User: The target is an EthD domain-containing protein from Winogradskyella: MFKISVLYNNPENPSAFDAYYKEKHMPLVNQIEGLLNFELTRISSGPGGSPTDYYLLAELYFRDEEQMHESMGSPEGQATVDDLANFASAGVQIMVGKTVEW

The starting nanobody, numbered sequentially along its chain, is: QVQLVESGGGLVQAGGTLKLSCAASGSFDYINNVAWYRQAPGKQRELVASILEGLSDYYADSVKGRFTISKDNAENTLYLRMNSLKPEDTAVYYCKARLIYRGTGQFYWGQGTQVTVSS

The predicted pose of the binder on its target:
Amino acid sequence: MFKISVLYNNPENPSAFDAYYKEKHMPLVNQIEGLLNFELTRISSGPGGSPTDYYLLAELYFRDEEQMHESMGSPEGQATVDDLANFASAGVQIMVGKTVEW
Amino acid sequence: QVQLVESGGGLVQAGGTLKLSCAASGSFDYINNVAWYRQAPGKQRELVASILEGLSDYYADSVKGRFTISKDNAENTLYLRMNSLKPEDTAVYYCKARLIYRGTGQFYWGQGTQVTVSS
């Protein structure tokens, strides 16, 4: 499987971030065809309970690289990318990877 | 208004090279995302290559190492350079592009250009 991982920096207003994500961003994500799975993880701490610069991790799963490009190259996929500017102004890191089974 | 026009298709012998162009015209600010698709007789349209902002460029396994996708925002044109062509590359090739106008993007398709590779 191919995966897009989206790592969000701590927002200036966490409550506004969460409200927007739930009410506006999630409906856009739900329109993406070819998305096999979607996981959200609240980042609580770094190692040993240390402070972290990161707030939320979103993980989008696709069958393969072709499906990822088809899904993200669609109007629905691009709408989710465009929407980041509406709530993720503190920044994001985007990573693309392939799941491995060793 | 907004129009994508492919060119550069034609008949070529196996092992040959073609460069497809797709020129965007009309009212827009820039080209954001680009892709080339192809459809062979009796087959479904398939993604050949794409450039999506924020992702690595994609190539289908059947063309990897032989084809190169590119875009030129100064010329409002996208390209597909096809080397070492094979008869199985015979298809109608379509460009697809996302064009940004006043912060809003829309996808457009070209009408296609025929590529025929003879043995």
């Amino acid at each position: 499987m191919f995966k897009i991982s989206v790592l969000y920096n701590n927002p200036e207003n966490p409550s506004a971030f969460d409200a927007y994500y739930k009410e506006k961003h999630m409906p856009l994500v739900n329109q993406i065809e070819g998305l096999l799975n979607f996981e959200l993880t609240r980042i609580s701490s770094g190692p040993g309970g240390s402070p972290t610069d990161y707030y939320l991790l979103a993980e989008l799963y696709f069958r393969d690289e072709e499906q990822m490009h088809e899904s993200m190259g669609s109007p629905e996929g691009q709408a989710t990318v465009d929407d980041l500017a509406n709530f993720a102004s503190a920044g994001v890191q985007i990573m693309v990877g392939k799941t491995v089974e060793w | 208004q907004v129009q994508l026009v492919e060119s550069g298709g034609g008949l070529v012998q196996a092992g040959g090279t073609l460069k497809l162009s797709c020129a965007a015209s009309g009212s827009f600010d820039y080209i954001n995302n680009v892709a080339w698709y192809r459809q062979a007789p009796g087959k479904q349209r398939e993604l050949v290559a794409s450039i999506l902002e924020g992702l690595s460029d994609y190539y289908a396994d059947s063309v990897k190492g032989r084809f190169t996708i590119s875009k030129d925002n100064a010329e409002n044109t996208l390209y597909l350079r096809m080397n070492s062509l094979k008869p199985e590359d015979t298809a109608v090739y379509y460009c697809k592009a996302r064009l940004i106008y006043r912060g809003t993007g829309q996808f457009y398709w070209g009408q296609g250009t025929q590529v025929t590779v003879s043995s």

Model: All structures and outcomes here come from computed predictions and comparisons between them, not from measurements.

User: What does Leu55→His do in the nanobody's CDR2?

Model: It is predicted to diminish binding sharply. Leu55 rests against the target's helical residues Met68 and His69, whereas the histidine variant has no reliable placement. A polar ring probably suits this partly greasy surface poorly. The starting design remains the incumbent.

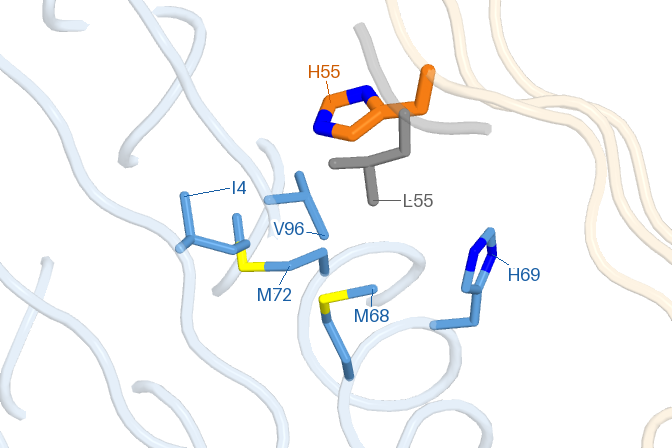
Leu55→His laid onto the earlier pose near target Met68, His69 and Met72, with the old side chain gray, the new one orange and target residues blue. In every panel, a dashed line is a polar contact in that particular model; only those that persist from model to model count as bonds in the text.

User: What about Gly54→Leu, next door?

Model: Predicted affinity increases. Glycine has no stable contact, but leucine reaches the target's Val81 and Ile94, plausibly burying hydrophobic surface between a helix and a strand. Binder Leu55 also gains target Ile4 and Met72, although framework Tyr37 lets go of target Glu70. This variant becomes the incumbent.

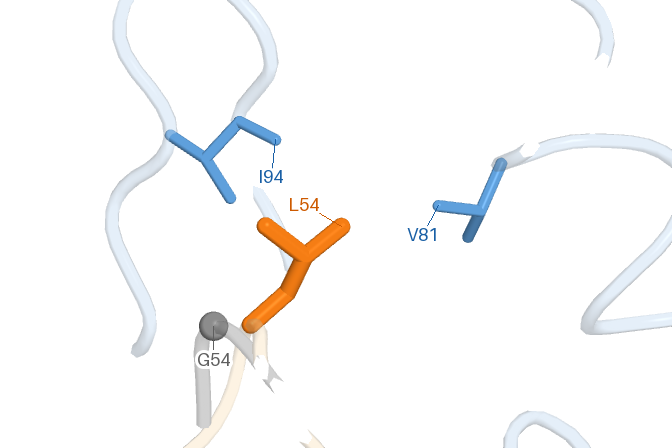
Gly54→Leu with target Val81 and Ile94.

User: How does Asn33→Ile + Tyr58→Lys fare?

Model: Predicted affinity decreases greatly. In the incumbent, CDR1's Asn33 hydrogen-bonds to target Gln78, and CDR2's Tyr58 lies along target Glu65, Glu66 and His69. With both replaced, no dependable complex emerges, and their effects cannot be separated. Neither edit is kept.

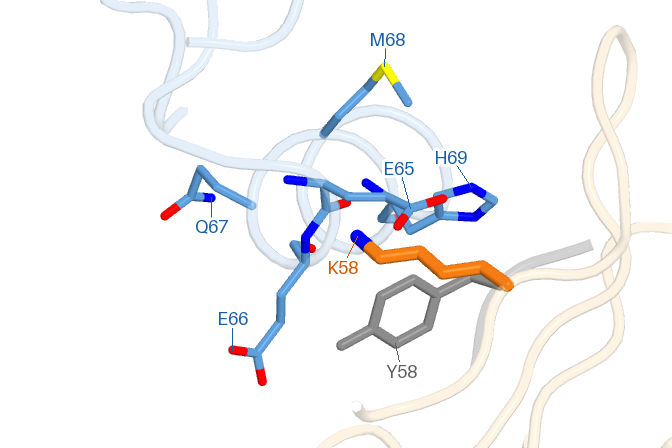
Tyr58→Lys laid onto the earlier pose beside target Glu65, Glu66 and His69.

User: And Ser56→Pro in CDR2?

Model: This edit is predicted to boost binding and is carried forward. Proline preserves serine's backbone hydrogen bond to target His69 and adds contact with target Val96. Its ring may also steady the loop. In the framework, Tyr37 regains target Glu70 and Lys64 forms a salt bridge with target Glu65, while binder Leu54 and Leu55 lose target Val81 and Met68, respectively.

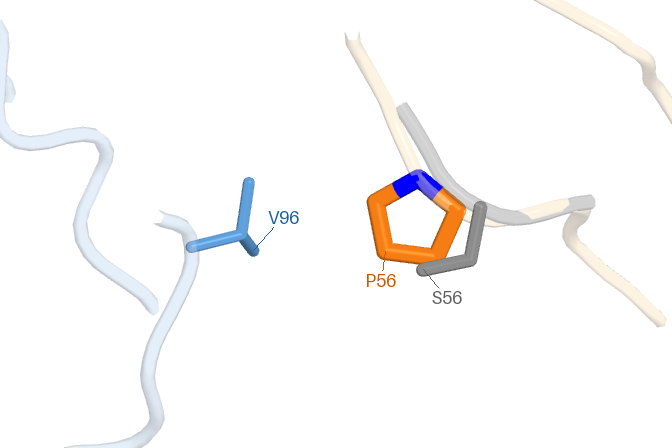
Ser56→Pro with target Val96.

User: What happens with Ser50→Gly + Leu52→Phe + Arg98→Gln?

Model: Predicted affinity decreases steeply, so the incumbent stays. In CDR2, Ser50 hydrogen-bonds to target His69, and Leu52 nestles against target His69, Met72 and Gly73. CDR3's Arg98 hydrogen-bonds to target Gln78 and pairs with the charge of target Asp82. The variant cannot be placed reliably; lost polar bonds, added bulk or both could be responsible.

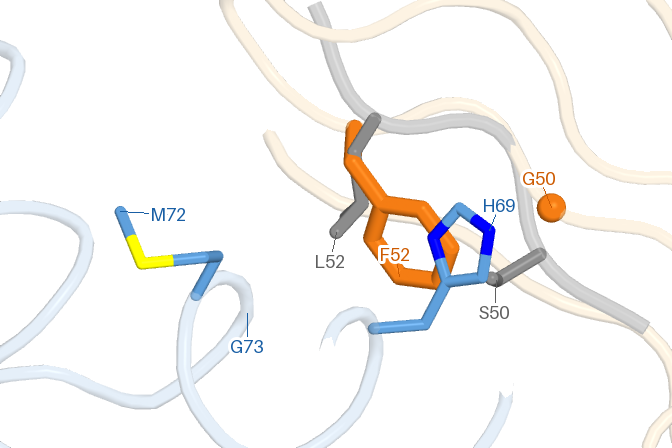
Leu52→Phe + Ser50→Gly with target His69, Met72 and Gly73.

User: What about Ser50→Thr + Leu55→Ile + Tyr58→Lys, all in CDR2?

Model: Together they are predicted to diminish binding severely and are dropped. Each original residue touches target His69, with Leu55 also reaching target Ile4 and Met72. The variant has no convincing bound arrangement. Threonine and isoleucine branch close to the backbone and lysine removes an aromatic face, any of which might spoil the fit.

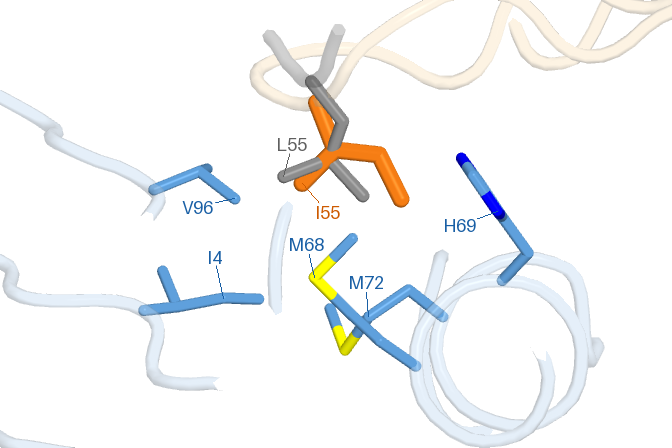
Leu55→Ile with target Ile4, Met68, His69, Met72 and Val96.

User: And Asn33→His + Tyr58→Thr?

Model: There is a large decrease in predicted affinity, leaving the incumbent in place. The edits replace the amide bonded to target Gln78 and the ring covering target Glu65, Glu66 and His69. Threonine may be too short to span that patch, but there is no trustworthy complex to inspect, and histidine could contribute too.

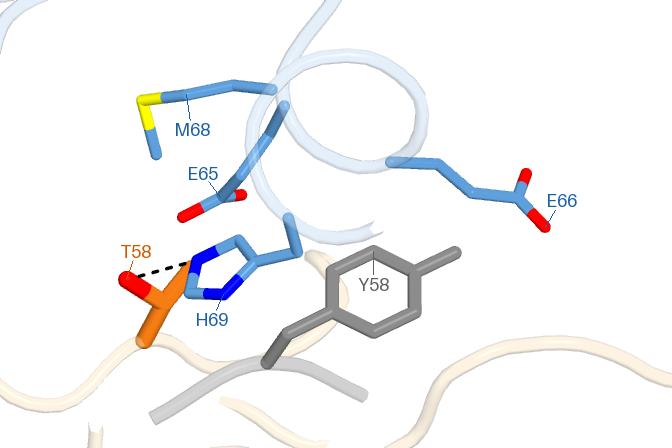
Tyr58→Thr with target Glu65, Glu66 and His69.

User: What does Asn33→Ala + Ser50→Asp do?

Model: The pair is predicted to boost binding, making a new incumbent. Asp50 keeps serine's hydrogen bond to target His69 and also presses against that residue; a carboxylate is a plausible partner for histidine. Ala33 only grazes target Gln78, which loses its hydrogen bonds to binder positions 33 and 98. Neither edit can be credited alone.

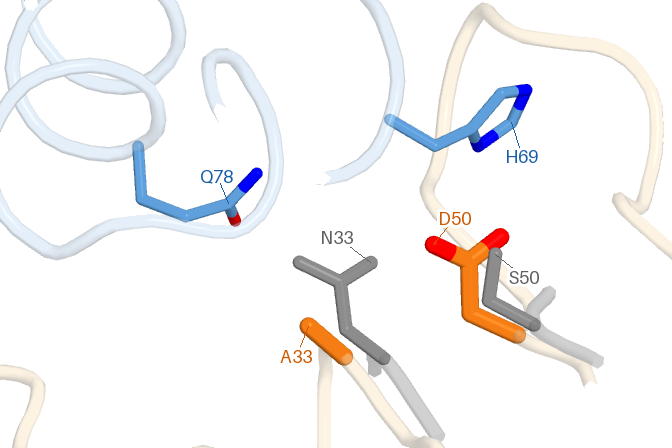
Ser50→Asp + Asn33→Ala with target His69 and Gln78.

User: How about Tyr58→Phe + Arg98→Leu + Phe107→Leu?

Model: Predicted affinity decreases sharply, and none is kept. Phe58 retains tyrosine's contacts, so suspicion falls on CDR3, though no edit is isolated. Leu98 touches target Pro75 and Gln78 but lacks arginine's salt bridge to Asp82. Phe107 spans target Gly73, Ser74, Pro75 and Gln78, whereas Leu107 reaches only Pro75.

Binder Pro56 and Lys96 also lose their hydrogen bonds to target His69 and Gly73, and binder Glu53 approaches the like-charged target Asp82.

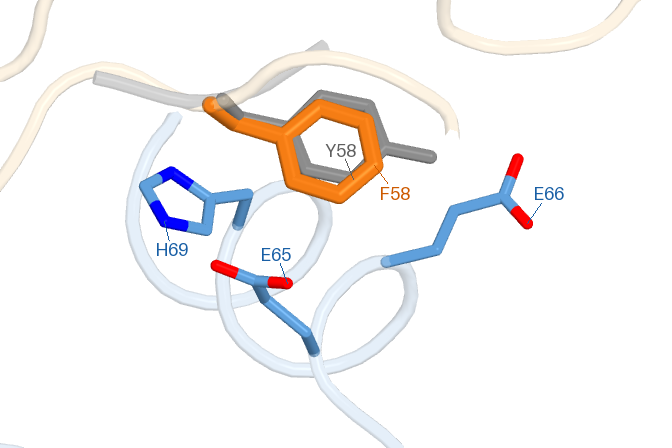
Tyr58→Phe with target Glu65, Glu66 and His69.

User: What follows from Asp50→His?

Model: It is predicted to diminish binding greatly, so aspartate stays. Histidine still touches and hydrogen-bonds to target His69. Elsewhere, binder Lys96 loses its bond to the backbone of target Gly73, while binder Leu55 regains target Met68 and binder Arg98 its bond to target Gln78. These mixed changes do not explain so large a drop, though a smaller or negative side chain may simply fit better.

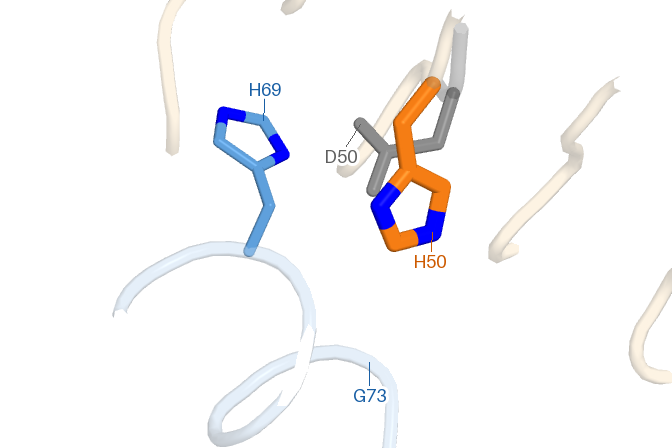
Asp50→His with target His69 and Gly73.

User: And Leu52→Val?

Model: Predicted affinity decreases by a wide margin, and the incumbent holds. Valine keeps leucine's contacts with target Met72 and Gly73 but no longer reaches His69. The shorter side chain probably leaves a gap, which binder Leu55's renewed contact with target Met68 does not offset.

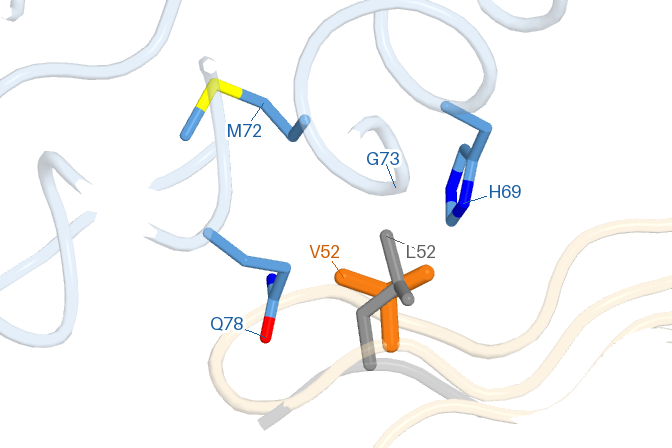
Leu52→Val with target His69, Met72 and Gly73.

User: What does Tyr58→Pro do?

Model: This edit is predicted to diminish binding severely and is discarded. Tyrosine's broad contact with target Glu65, Glu66 and His69 gives way to a variant with no reliable docking position. Proline offers much less surface and may also distort the backbone here.

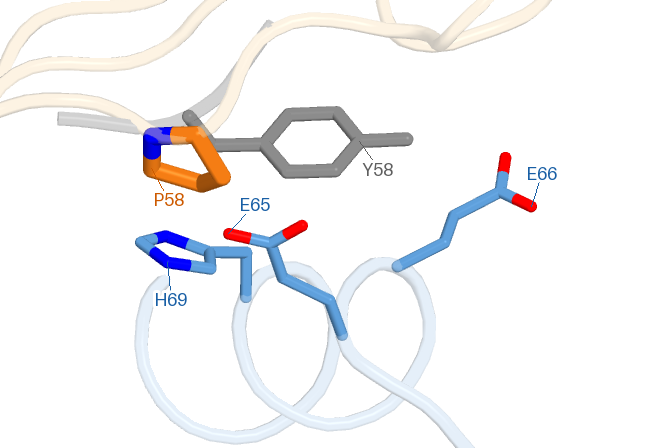
Tyr58→Pro laid onto the earlier pose beside target Glu65, Glu66 and His69.

User: How does Leu52→Tyr compare with the incumbent?

Model: Predicted affinity decreases, though less than with valine. Tyrosine touches only target Gly73, giving up His69 and Met72. Since both a shorter and a bulkier residue lose contact, leucine's shape seems to matter, and it stays.

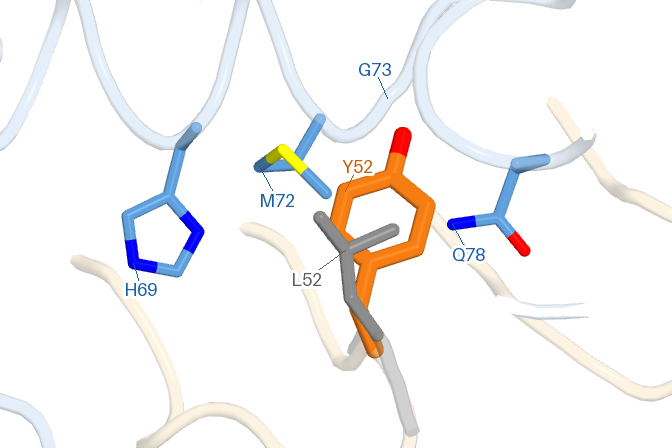
Leu52→Tyr with target His69, Met72 and Gly73.

User: What about Arg98→Pro?

Model: Predicted affinity decreases steeply, so arginine is retained. Proline touches target Pro75 instead of Gln78 and cannot form the salt bridge to Asp82. Binder Ala33 gains target Gln78, but binder Leu47, Lys96 and Phe107 lose target Glu70, Gly73 and Gln78, respectively. Both the missing charge and a shifted fit may contribute.

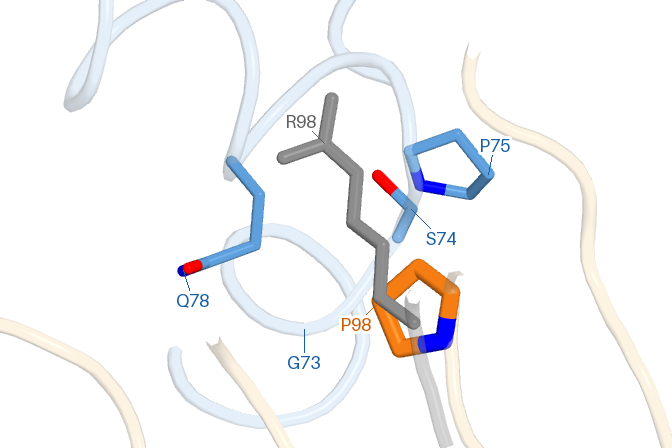
Arg98→Pro, with the old binder laid onto the new pose, near target Gly73, Pro75 and Gln78.

User: And Phe28→Ile + Glu53→Pro + Thr104→Lys?

Model: This variant is predicted to boost binding and becomes the incumbent. Glu53 in CDR2 has no lasting contact, whereas Pro53 settles against target Gln78, as does binder Ala33. Proline may also stiffen the loop, and it removes a negative charge from the vicinity of target Asp82. Positions 28 in CDR1 and 104 in CDR3 make no consistent contact before or after, but indirect contributions cannot be excluded.

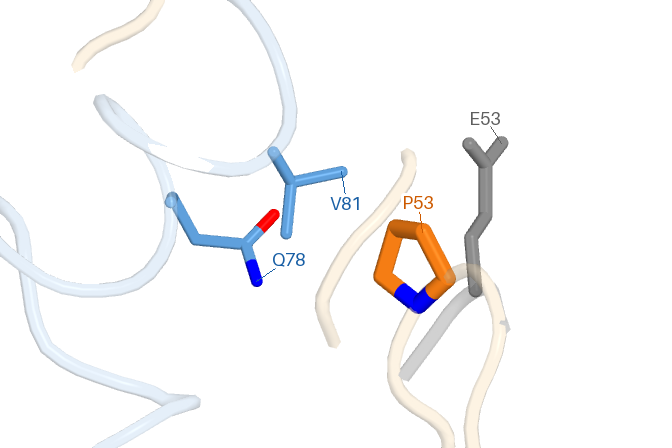
Glu53→Pro with target Gln78 and Val81.

User: What does Pro56→Val do?

Model: It is predicted to diminish binding, so proline remains. Valine merely brushes target His69, losing both the backbone hydrogen bond to it and the contact with target Val96. This suggests that proline's backbone geometry matters beyond its hydrophobicity.

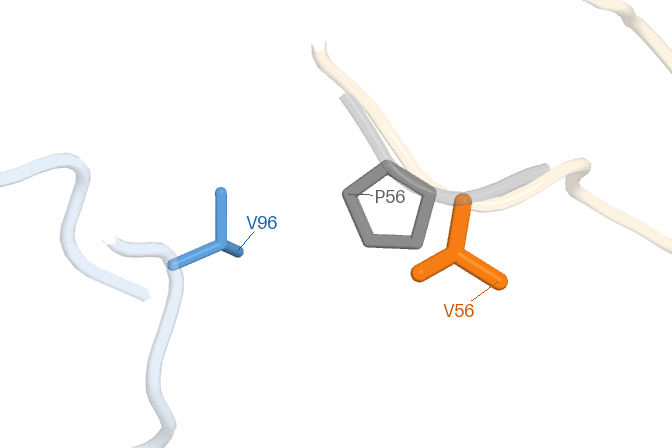
Pro56→Val with target Val96.

User: Which design is best overall, and what does this target want from a binder?

Model: The best design carries Phe28→Ile + Asn33→Ala + Ser50→Asp + Glu53→Pro + Gly54→Leu + Ser56→Pro + Thr104→Lys, which together are predicted to boost binding greatly over the start.

Its sequence is: QVQLVESGGGLVQAGGTLKLSCAASGSIDYINAVAWYRQAPGKQRELVADILPLLPDYYADSVKGRFTISKDNAENTLYLRMNSLKPEDTAVYYCKARLIYRGKGQFYWGQGTQVTVSS

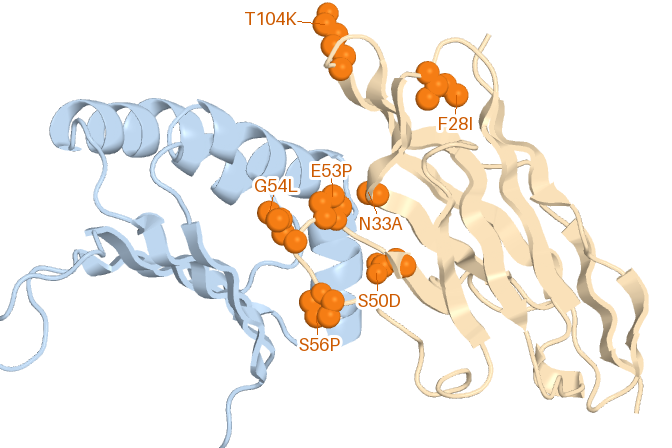
The whole final complex, with the target pale blue, the binder pale orange and side chains that differ from the start as orange spheres.

The predictions favor a CDR2 fitted closely around target His69: aspartate at 50 for hydrogen bonding, leucines at 52 and 55 that also reach target Met72, and a broad ring at 58 along target Glu65 and Glu66. They also favor extending nonpolar contact through Leu54 to target Val81 and Ile94, and through Pro56 to target Val96. Compact Ala33 and Pro53 sit against target Gln78, although they, like Asp50, are only introduced alongside other edits.

In CDR3, the favored arrangement keeps positively charged Arg98 opposite target Asp82, Lys96 bonded to the backbone of target Gly73, and aromatic Phe107 across the surface around target Pro75. Framework Leu47 and Lys64 add contacts with target Glu70 and Glu65.

The predictions argue against histidine at binder position 50 or 55, shorter or bulkier replacements for Leu52, valine at 56, and giving up Arg98's salt bridge. They favor proline selectively: it suits binder position 56 and apparently 53, but is best avoided at 58 and 98, where larger side chains carry the contacts.